Shikimate kinase presents a binder with a mixed surface. Positive lysines and arginines sit close to negative aspartates and glutamates, a flexible glycine-rich loop offers exposed backbone, and greasy patches lie in between. A binder has to match charges, satisfy polar groups and bury hydrophobic side chains, all within a few turns of helix. The target here is the enzyme from Cytophagia, which helps make the precursors of aromatic amino acids. The structures and the binding outcomes below are all computed, the outcomes being judged from predicted complexes, and nothing has been measured in a lab.

Target, shikimate kinase: MKNIYLIGMPSSGKSTLGKELAKNLGFSFTDMDKLIETREQKTISEIFSTQGEAHFRELERKTLHGFQPDQSMVIATGGGVPCFFDNMDYMKKHGISVFLNVELNDLAKRLYKAQGNNRPLLDKSQSEEAVIATIKKTFEERLPFYKQADIQVDGEISVNQLLWLIESYVPVQ

Starting binder, 64 residues: MSKKEKRKKELLKEYILFMELAAYYNELKEKAKNDGDDEDQTTFIELTEIFATEAHRAWNEMQQ

The predicted pose of the binder on its target:
Amino acid sequence: MKNIYLIGMPSSGKSTLGKELAKNLGFSFTDMDKLIETREQKTISEIFSTQGEAHFRELERKTLHGFQPDQSMVIATGGGVPCFFDNMDYMKKHGISVFLNVELNDLAKRLYKAQGNNRPLLDKSQSEEAVIATIKKTFEERLPFYKQADIQVDGEISVNQLLWLIESYVPVQ
Amino acid sequence: MSKKEKRKKELLKEYILFMELAAYYNELKEKAKNDGDDEDQTTFIELTEIFATEAHRAWNEMQQ
Repeated sequence: MKNIYLIGMPSSGKSTLGKELAKNLGFSFTDMDKLIETREQKTISEIFSTQGEAHFRELERKTLHGFQPDQSMVIATGGGVPCFFDNMDYMKKHGISVFLNVELNDLAKRLYKAQGNNRPLLDKSQSEEAVIATIKKTFEERLPFYKQADIQVDGEISVNQLLWLIESYVPVQ
Repeated sequence: MSKKEKRKKELLKEYILFMELAAYYNELKEKAKNDGDDEDQTTFIELTEIFATEAHRAWNEMQQ
């Protein structure tokens, strides 16, 4: 069975919906960011500070291209994965790519909840506006790559609706 | 002060801000991992990646 690659911004549901999708298909589920941290025995923050962005993007490429075709996997990709090398082409050639296009307001809500509890890191020269602007800039930069996905989902979707979209999908020649 | 020196000072401010944000979201990610909150863990890993990326890019531009 073809692998399914989930792409999108943080808080798009790649992990939660991806696990539910895998369960309904009888597929395995893998999160690429967690896999990289486990294999490297480093956080992504540590990888950037000690080895830099180019090295991290190469780890993403190696991890993605290490998934063999037709292994019956649902793979939650890191948000930047589609934007580098031939990664988007790889996912489309060897599986089914799915863009989860969820409102950035949901991300802002999650950010607000985490910040408002007890750690207002952003109360100095930092502001919520700067964080939101950076996330919006990142989304705008990534969107042209995300839109290349085989399937685009706008807004909230049930696992059953997603299953139907995947089962109905006919590859473009 | 030259335009290049002014840009470097701006980039240094950005670098510091984004490094602090990457560290903050990495702390939130570790808390979510310890709490067993997989969705939050995934979200905070990716926010860490976004701000680490912006920090690294600001740093590299300062070196040009």

The starting binder uses two helices. On helix 1, L21 lies against target L122 and V131, while E27 pairs with target R119. On helix 2, E46 faces target K14 but also sits near target D33, E49 forms salt bridges with target R57 and R142, and I50 and F51 cover greasy ground around target P10, V131 and T134. Each candidate below changes the best design so far, called the parent.

## Y25W and E39Q

The first candidate carries two mutations, Y25W on helix 1 and E39Q near the start of helix 2. It behaves, by prediction, as a binder equivalent to the parent, so the starting design stays. Y25 makes only faint contact with target L111 and V131, whereas W25 rests more firmly on V131 and reaches Q115. At the other site, E39 hydrogen-bonds to target T16, and Q39 merely grazes it. A better aromatic contact may be offsetting a weaker polar one.

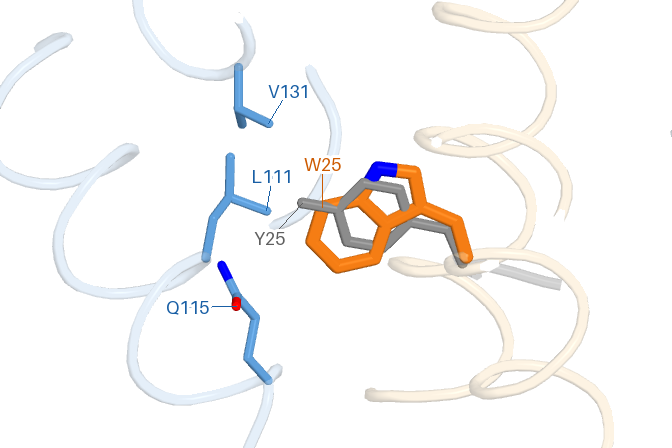
Y25W in close-up, with the old side chain gray, the new one orange, and target residues L111, Q115 and V131 blue. In every panel, a dashed line is a polar contact in that particular model; the text follows the consensus of the predictions, so the two can differ.

## A52L and H56E

Both mutations lie toward the far end of helix 2. The modelled affinity flag for A52L with H56E reads up, a plain gain, and both carry forward. A52 touches target F48 with a single methyl group. L52 covers both F48 and S45, and a larger greasy side chain plausibly suits that patch. H56 lies against target F48, G52 and E53. E56 gives up the first two and sits uncomfortably close to the like-charged E53, though its side chain still hydrogen-bonds to E53's backbone. The pair arrives together, so the gain can't be assigned to either one.

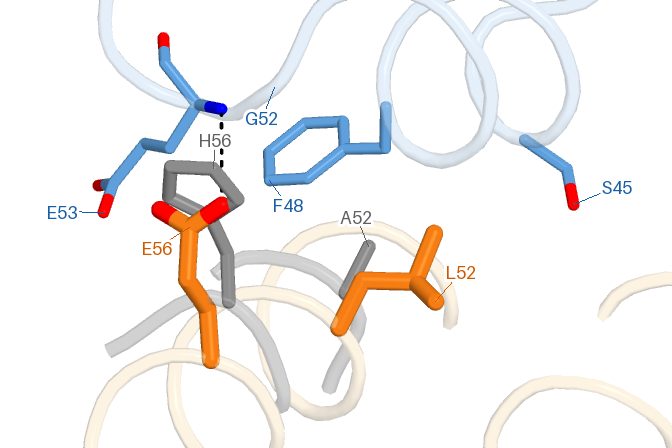
A52L and H56E in close-up, with target residues S45, F48, G52 and E53.

## E20K and E46Q

E20K reverses a charge on helix 1, and E46Q removes one on helix 2. Their predicted effect on binding is neutral, and the parent is kept. E20 forms a salt bridge with target R119, while K20, now carrying the same charge as that arginine, keeps only a trace of contact with target L122. Q46 loses the salt bridge to target K14 but hydrogen-bonds to both K14 and D33, and to the backbone of target T77. A neutral amide can plausibly serve both charged neighbors, where glutamate suits only the lysine.

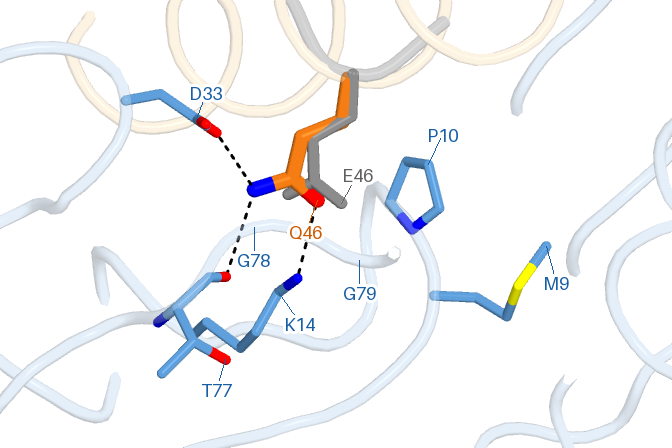
E46Q in close-up, with target residues M9, P10, K14, D33, T77, G78 and G79.

## E20K and E39Q

Here E20K returns, this time beside E39Q. If both are applied to the parent, binding is predicted to stay flat, and neither is kept. K20 loses steady contact with the target altogether. E39 in this parent hydrogen-bonds to the backbone of target G13, S15 and T16 as well as to T16's side chain, and Q39 retains only the side-chain bond. Elsewhere, Y25 and F44 both pick up contact with target Q115, which may help make up the difference.

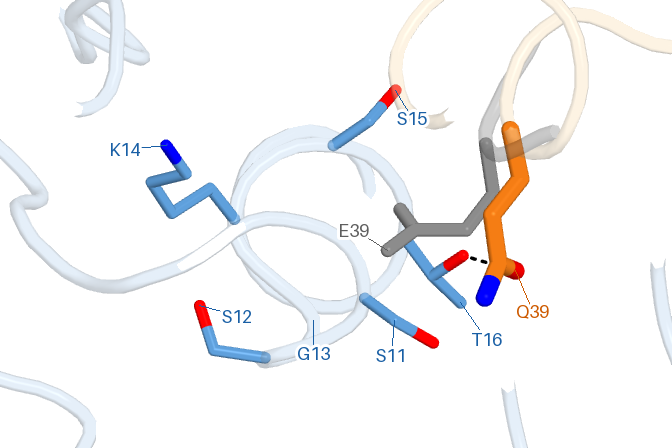
E39Q in close-up, with target residues S11, S12, G13, K14, S15 and T16.

## Q41W and T43D

Two neighboring stretches of helix 2 change here, through Q41W and T43D. For this pair, predicted binding to the target is steady, so the parent remains as it was. W41 lies against target K34 much as Q41 did, but without the hydrogen bond. D43 keeps its hydrogen bond to the backbone of target S11, adds contact with P10 and forms a salt bridge with target R110. Meanwhile, T42 loses its hydrogen bond to target D31, so gains and losses may roughly cancel.

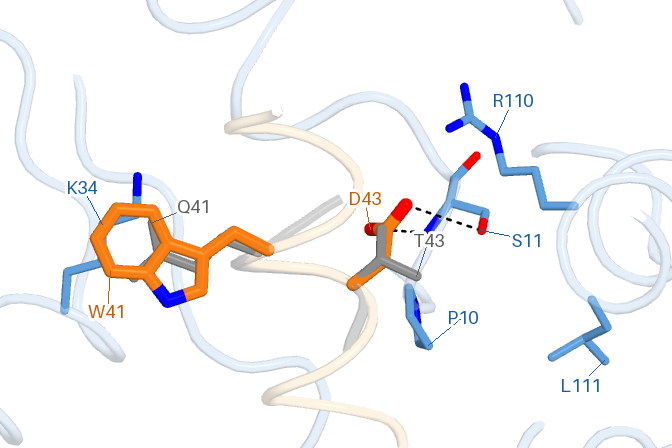
T43D and Q41W in close-up, with target residues P10, S11, K34, R110 and L111.

## A23W, T43S, E46H and R57A

Four mutations arrive at once: A23W on helix 1, and T43S, E46H and R57A on helix 2. Together they are predicted to weaken binding to the target by a large margin, and none is kept. In the parent, A23 sits lightly near target R119, T43 hydrogen-bonds to the backbone of target S11, E46 pairs with K14, and the binder's R57 pairs with target E141. The prediction settles on no dependable arrangement for the variant, so there are no new contacts to compare, and the failure can't be traced to one change.

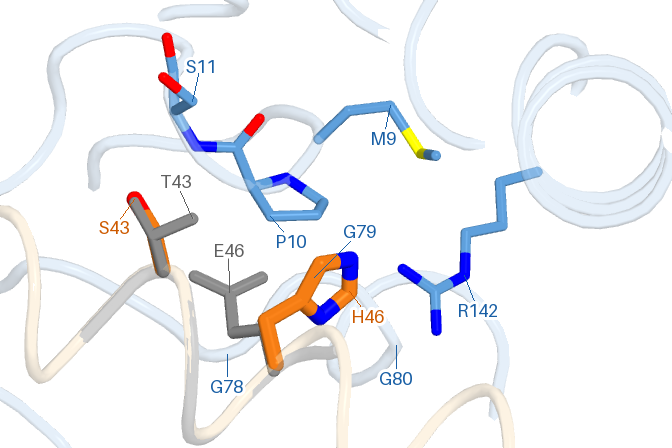
E46H and T43S laid onto the earlier design's pose, with target residues M9, P10, S11, G78, G79, G80 and R142.

## Y25F and E46Q

This candidate joins Y25F on helix 1 with another appearance of E46Q. It behaves in the model as a binder equivalent to the parent, which stays in place. Y25 hydrogen-bonds to the backbone of target L111 and lies against V131. F25 has no hydroxyl and loses that bond, but its ring covers both L111 and V131. Q46 again exchanges a salt bridge for hydrogen bonds to target K14 and D33. An aromatic ring seems to be enough at position 25.

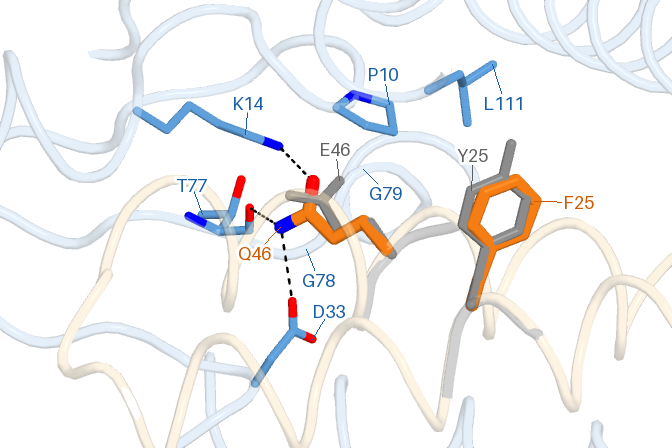
E46Q and Y25F in close-up, with target residues P10, K14, D33, T77, G78, G79 and L111.

## E20S, Y25D, K31Q and E46N

Three of these mutations, E20S, Y25D and K31Q, are on helix 1, and E46N is on helix 2. The modelled affinity flag reads down, and by a lot, so all four are dropped. K31 has no steady target contact before or after. S20 loses the salt bridge to target R119, but K20 lost it too without a predicted penalty. D25 loses the aromatic contact with target V131, and N46 keeps its bonds to K14 and D33 but not the one to the glycine-rich loop. A charged group replacing a ring beside V131 is a plausible culprit, though the group of four doesn't prove it.

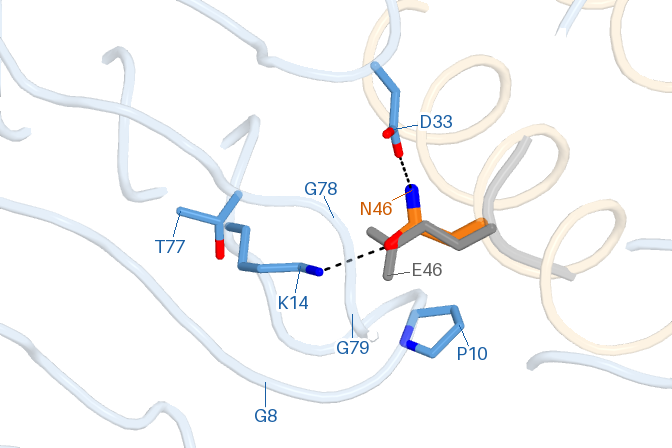
E46N in close-up, with target residues G8, P10, K14, D33, T77, G78 and G79.

## L17M, L28F, D38I and L47M

L17M and L28F alter helix 1, while D38I and L47M alter helix 2. The predicted effect on binding is neutral, and the parent carries on unchanged. M17 and M47 swap one flexible greasy side chain for another and keep most of their contacts, with M47 still against target L111 and I135. F28 now reaches target K113. I38 gives up salt bridges with target K19 and K34, a loss that the other changes may be covering.

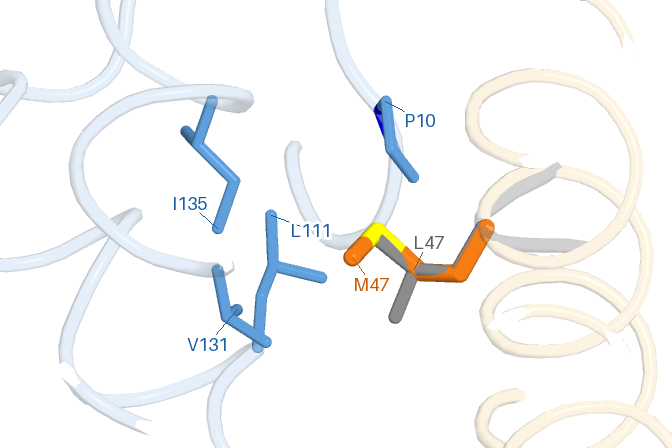
L47M in close-up, with target residues P10, L111, V131 and I135.

## I45V and E49P

Both mutations fall in the middle of helix 2: I45V trims a side chain, and E49P brings in proline. If they are applied to the parent, binding is predicted to go down sharply, so both are discarded. V45 still lies against target D33 but loses I44. P49 keeps greasy contact with target I44 and F48, yet loses the salt bridges E49 made with R57 and R142. Losing a negative charge between two arginines is a likely contributor, and proline also tends to disrupt helices.

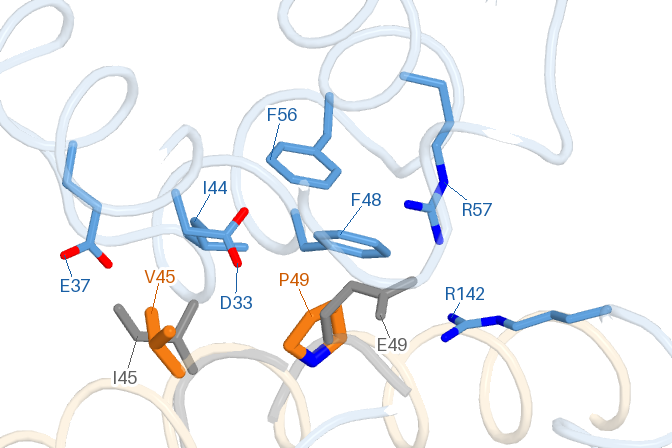
E49P and I45V in close-up, with target residues D33, E37, I44, F48, F56, R57 and R142.

## L17F, A23Q, Y24Q and E54L

Helix 1 takes L17F, A23Q and Y24Q, and helix 2 takes E54L. For this set, predicted binding to the target is steady, and the parent doesn't change. F17 holds on to target A130 and gains L122. Q24 loses most of Y24's contact with target R119 and its bond to the backbone of A114. L54 gives up a salt bridge with target K137, but also moves a negative charge away from E141. These positions look forgiving, at least in combination.

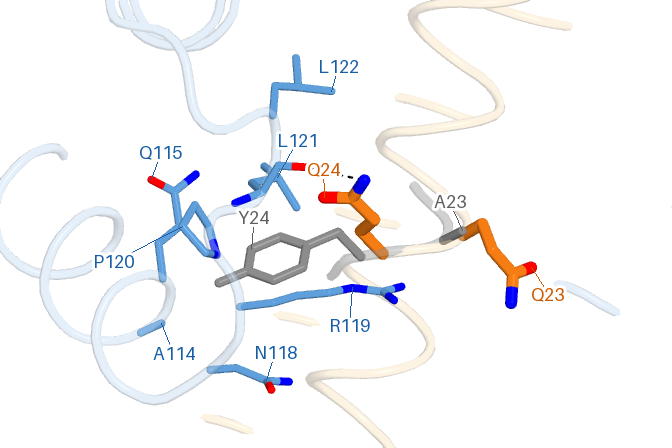
Y24Q and A23Q in close-up, with target residues A114, Q115, N118, R119, P120, L121 and L122.

## Y24N and E39D

Y24N replaces a ring with a small amide, and E39D shortens an acid by one carbon. The pair is predicted to leave binding to the target unchanged, and the parent keeps both original residues. N24 still rests on target R119 and hydrogen-bonds to Q115. D39 no longer reaches the backbone of target G13, S15 and T16, but it keeps the bond to T16's side chain and forms a salt bridge with K19. Its retained negative charge plausibly makes up for the shorter reach.

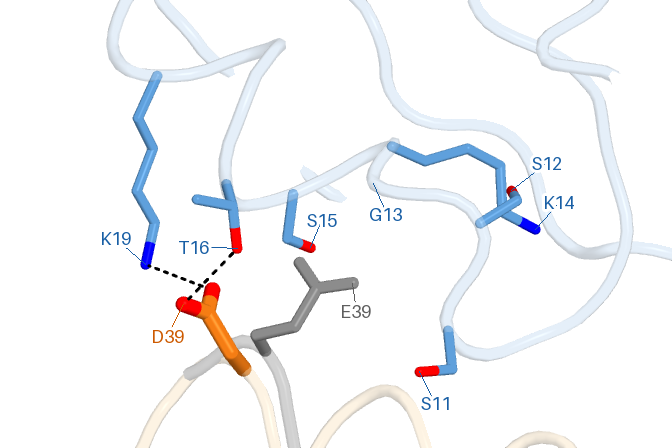
E39D in close-up, with target residues S11, S12, G13, K14, S15, T16 and K19.

## Q41W, T43D, I45N and E46Q

Four mutations cluster on helix 2: Q41W, T43D and E46Q, all seen before, plus I45N. The candidate behaves, by prediction, as an improved binder, a plain step up, and all four join the parent. W41 now spreads over target D33, K34 and E37. D43 bonds to the backbone of target S11, and Q46 bonds to K14, D33 and the backbone of T77. I45 was a greasy side chain beside the charged D33, while N45 hydrogen-bonds to it, a more natural match. Q41W with T43D was flat earlier, so I45N or the full combination may matter, but I45N is never tested alone.

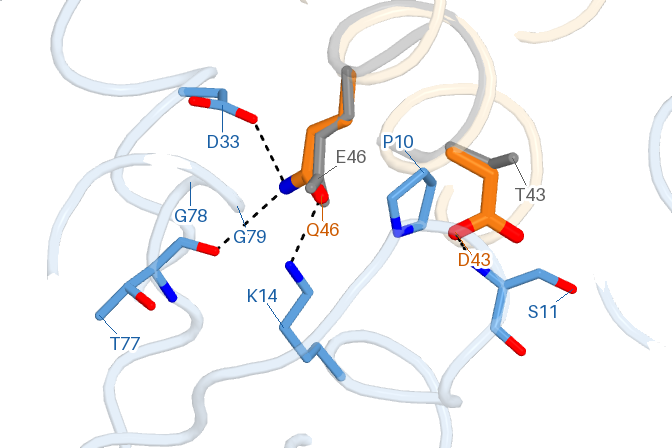
E46Q and T43D in close-up, with target residues P10, S11, K14, D33, T77, G78 and G79.

## E39P and E56D

E39P puts proline near the start of helix 2, and E56D shortens an acid near its far end. The modelled affinity flag reads down, a plain loss, and the parent stands. P39 can't replace the hydrogen bonds E39's side chain makes to target S15 and T16, and keeps only slight contact there. D56 still lies against target E53 but no longer bonds to its backbone. Lost polar contacts fit the result, though the two changes aren't separated.

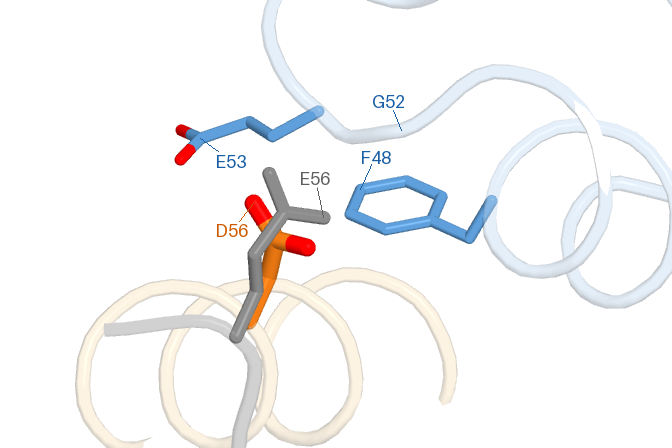
E56D in close-up, with target residues F48, G52 and E53.

## L17M, Y24K, D38E and E54K

L17M and Y24K are on helix 1, D38E and E54K on helix 2. Their predicted effect on binding is neutral, and none is carried forward. K24 gives up target R119, which shares its charge, but keeps Q115 and touches L121. E38 preserves the salt bridges with target K19 and K34. K54 simply changes partners, leaving K137 and pairing with target E141. With charges of both signs nearby, either sign can plausibly find a partner at position 54.

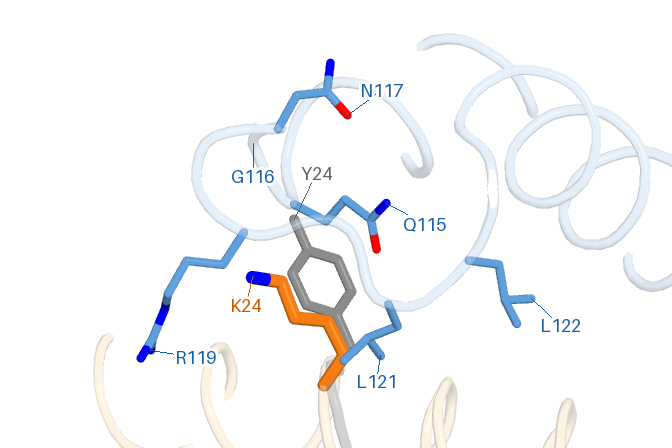
Y24K in close-up, with target residues Q115, G116, N117, R119, L121 and L122.

## D43R and N45K

Both mutations put a long, positively charged side chain on helix 2, where D43R and N45K replace short ones. If they are applied to the parent, binding is predicted to go down by a large margin, and D43 and N45 stay. D43 bonds to the backbone of target S11, and N45 to D33. The model finds no reliable placement for the variant, so its contacts can't explain the drop. Bulk may be the trouble, since lysine's charge alone should suit D33.

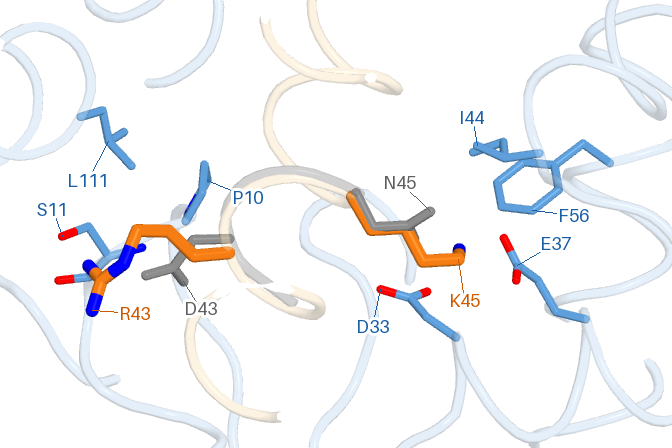
D43R and N45K laid onto the earlier design's pose, with target residues P10, S11, D33, E37, I44, F56 and L111.

## D38Y and E49M

D38Y and E49M each replace an acid on helix 2 with a larger or greasier side chain. For this pair, predicted binding to the target is much lower, and the parent is kept. Y38 rests on target K34 but loses the salt bridges to K34 and K19. M49 gains greasy contact with target F48 and F56, yet loses its salt bridges to R57 and R142. D38I lost the same pairings in a flat candidate, so the missing charge at position 49 is the likelier problem, though not an isolated one.

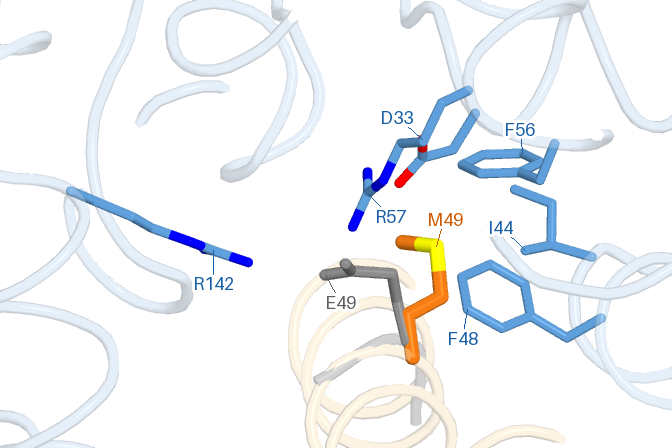
E49M in close-up, with target residues D33, I44, F48, F56, R57 and R142.

## The design that comes out on top

The overall best is the parent from the Q41W, T43D, I45N and E46Q candidate, which also carries A52L and H56E. It is predicted to bind better than the starting design.

Final binder: MSKKEKRKKELLKEYILFMELAAYYNELKEKAKNDGDDEDWTDFNQLTEIFLTEAERAWNEMQQ

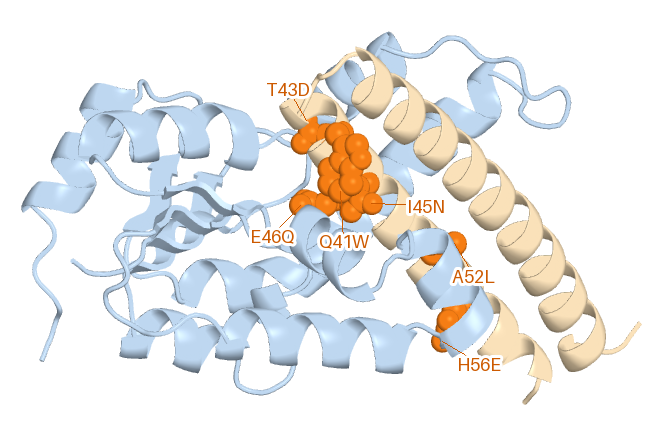
The whole final complex, with the target pale blue, the binder pale orange, and the side chains that differ from the start shown as orange spheres.

## What this target wants from a binder

The predictions favor a second helix that carries most of the interface. Position 49 wants a negative charge facing target R57 and R142: both candidates that remove it fall far, even when greasy contact remains, though each carries a second mutation. Around target D33 and K14, the best design uses compact, uncharged polar side chains, N45 and Q46, which can bond to charged neighbors. Glutamate at 46 also serves well in the earlier parents. Position 43 suits a short polar or acidic residue near target S11, and long basic chains at 43 and 45 are best avoided together.

Position 39 accepts E, Q or D beside target T16, but proline there coincides with a loss. Leucine at 52 covers target S45 and F48, and tryptophan at 41 lies across D33, K34 and E37. Both belong to winning combinations, so their separate value remains open.

Helix 1 is more forgiving. Position 25 favors an aromatic ring near target V131, and aspartate appears there only in a failed group. Positions 17, 20, 24 and 54, the last on helix 2, tolerate several kinds of side chain in the combinations tried. For a next design, the predictions favor keeping the acid at 49 and the polar cluster at 43, 45 and 46, and exploring the tolerant positions first.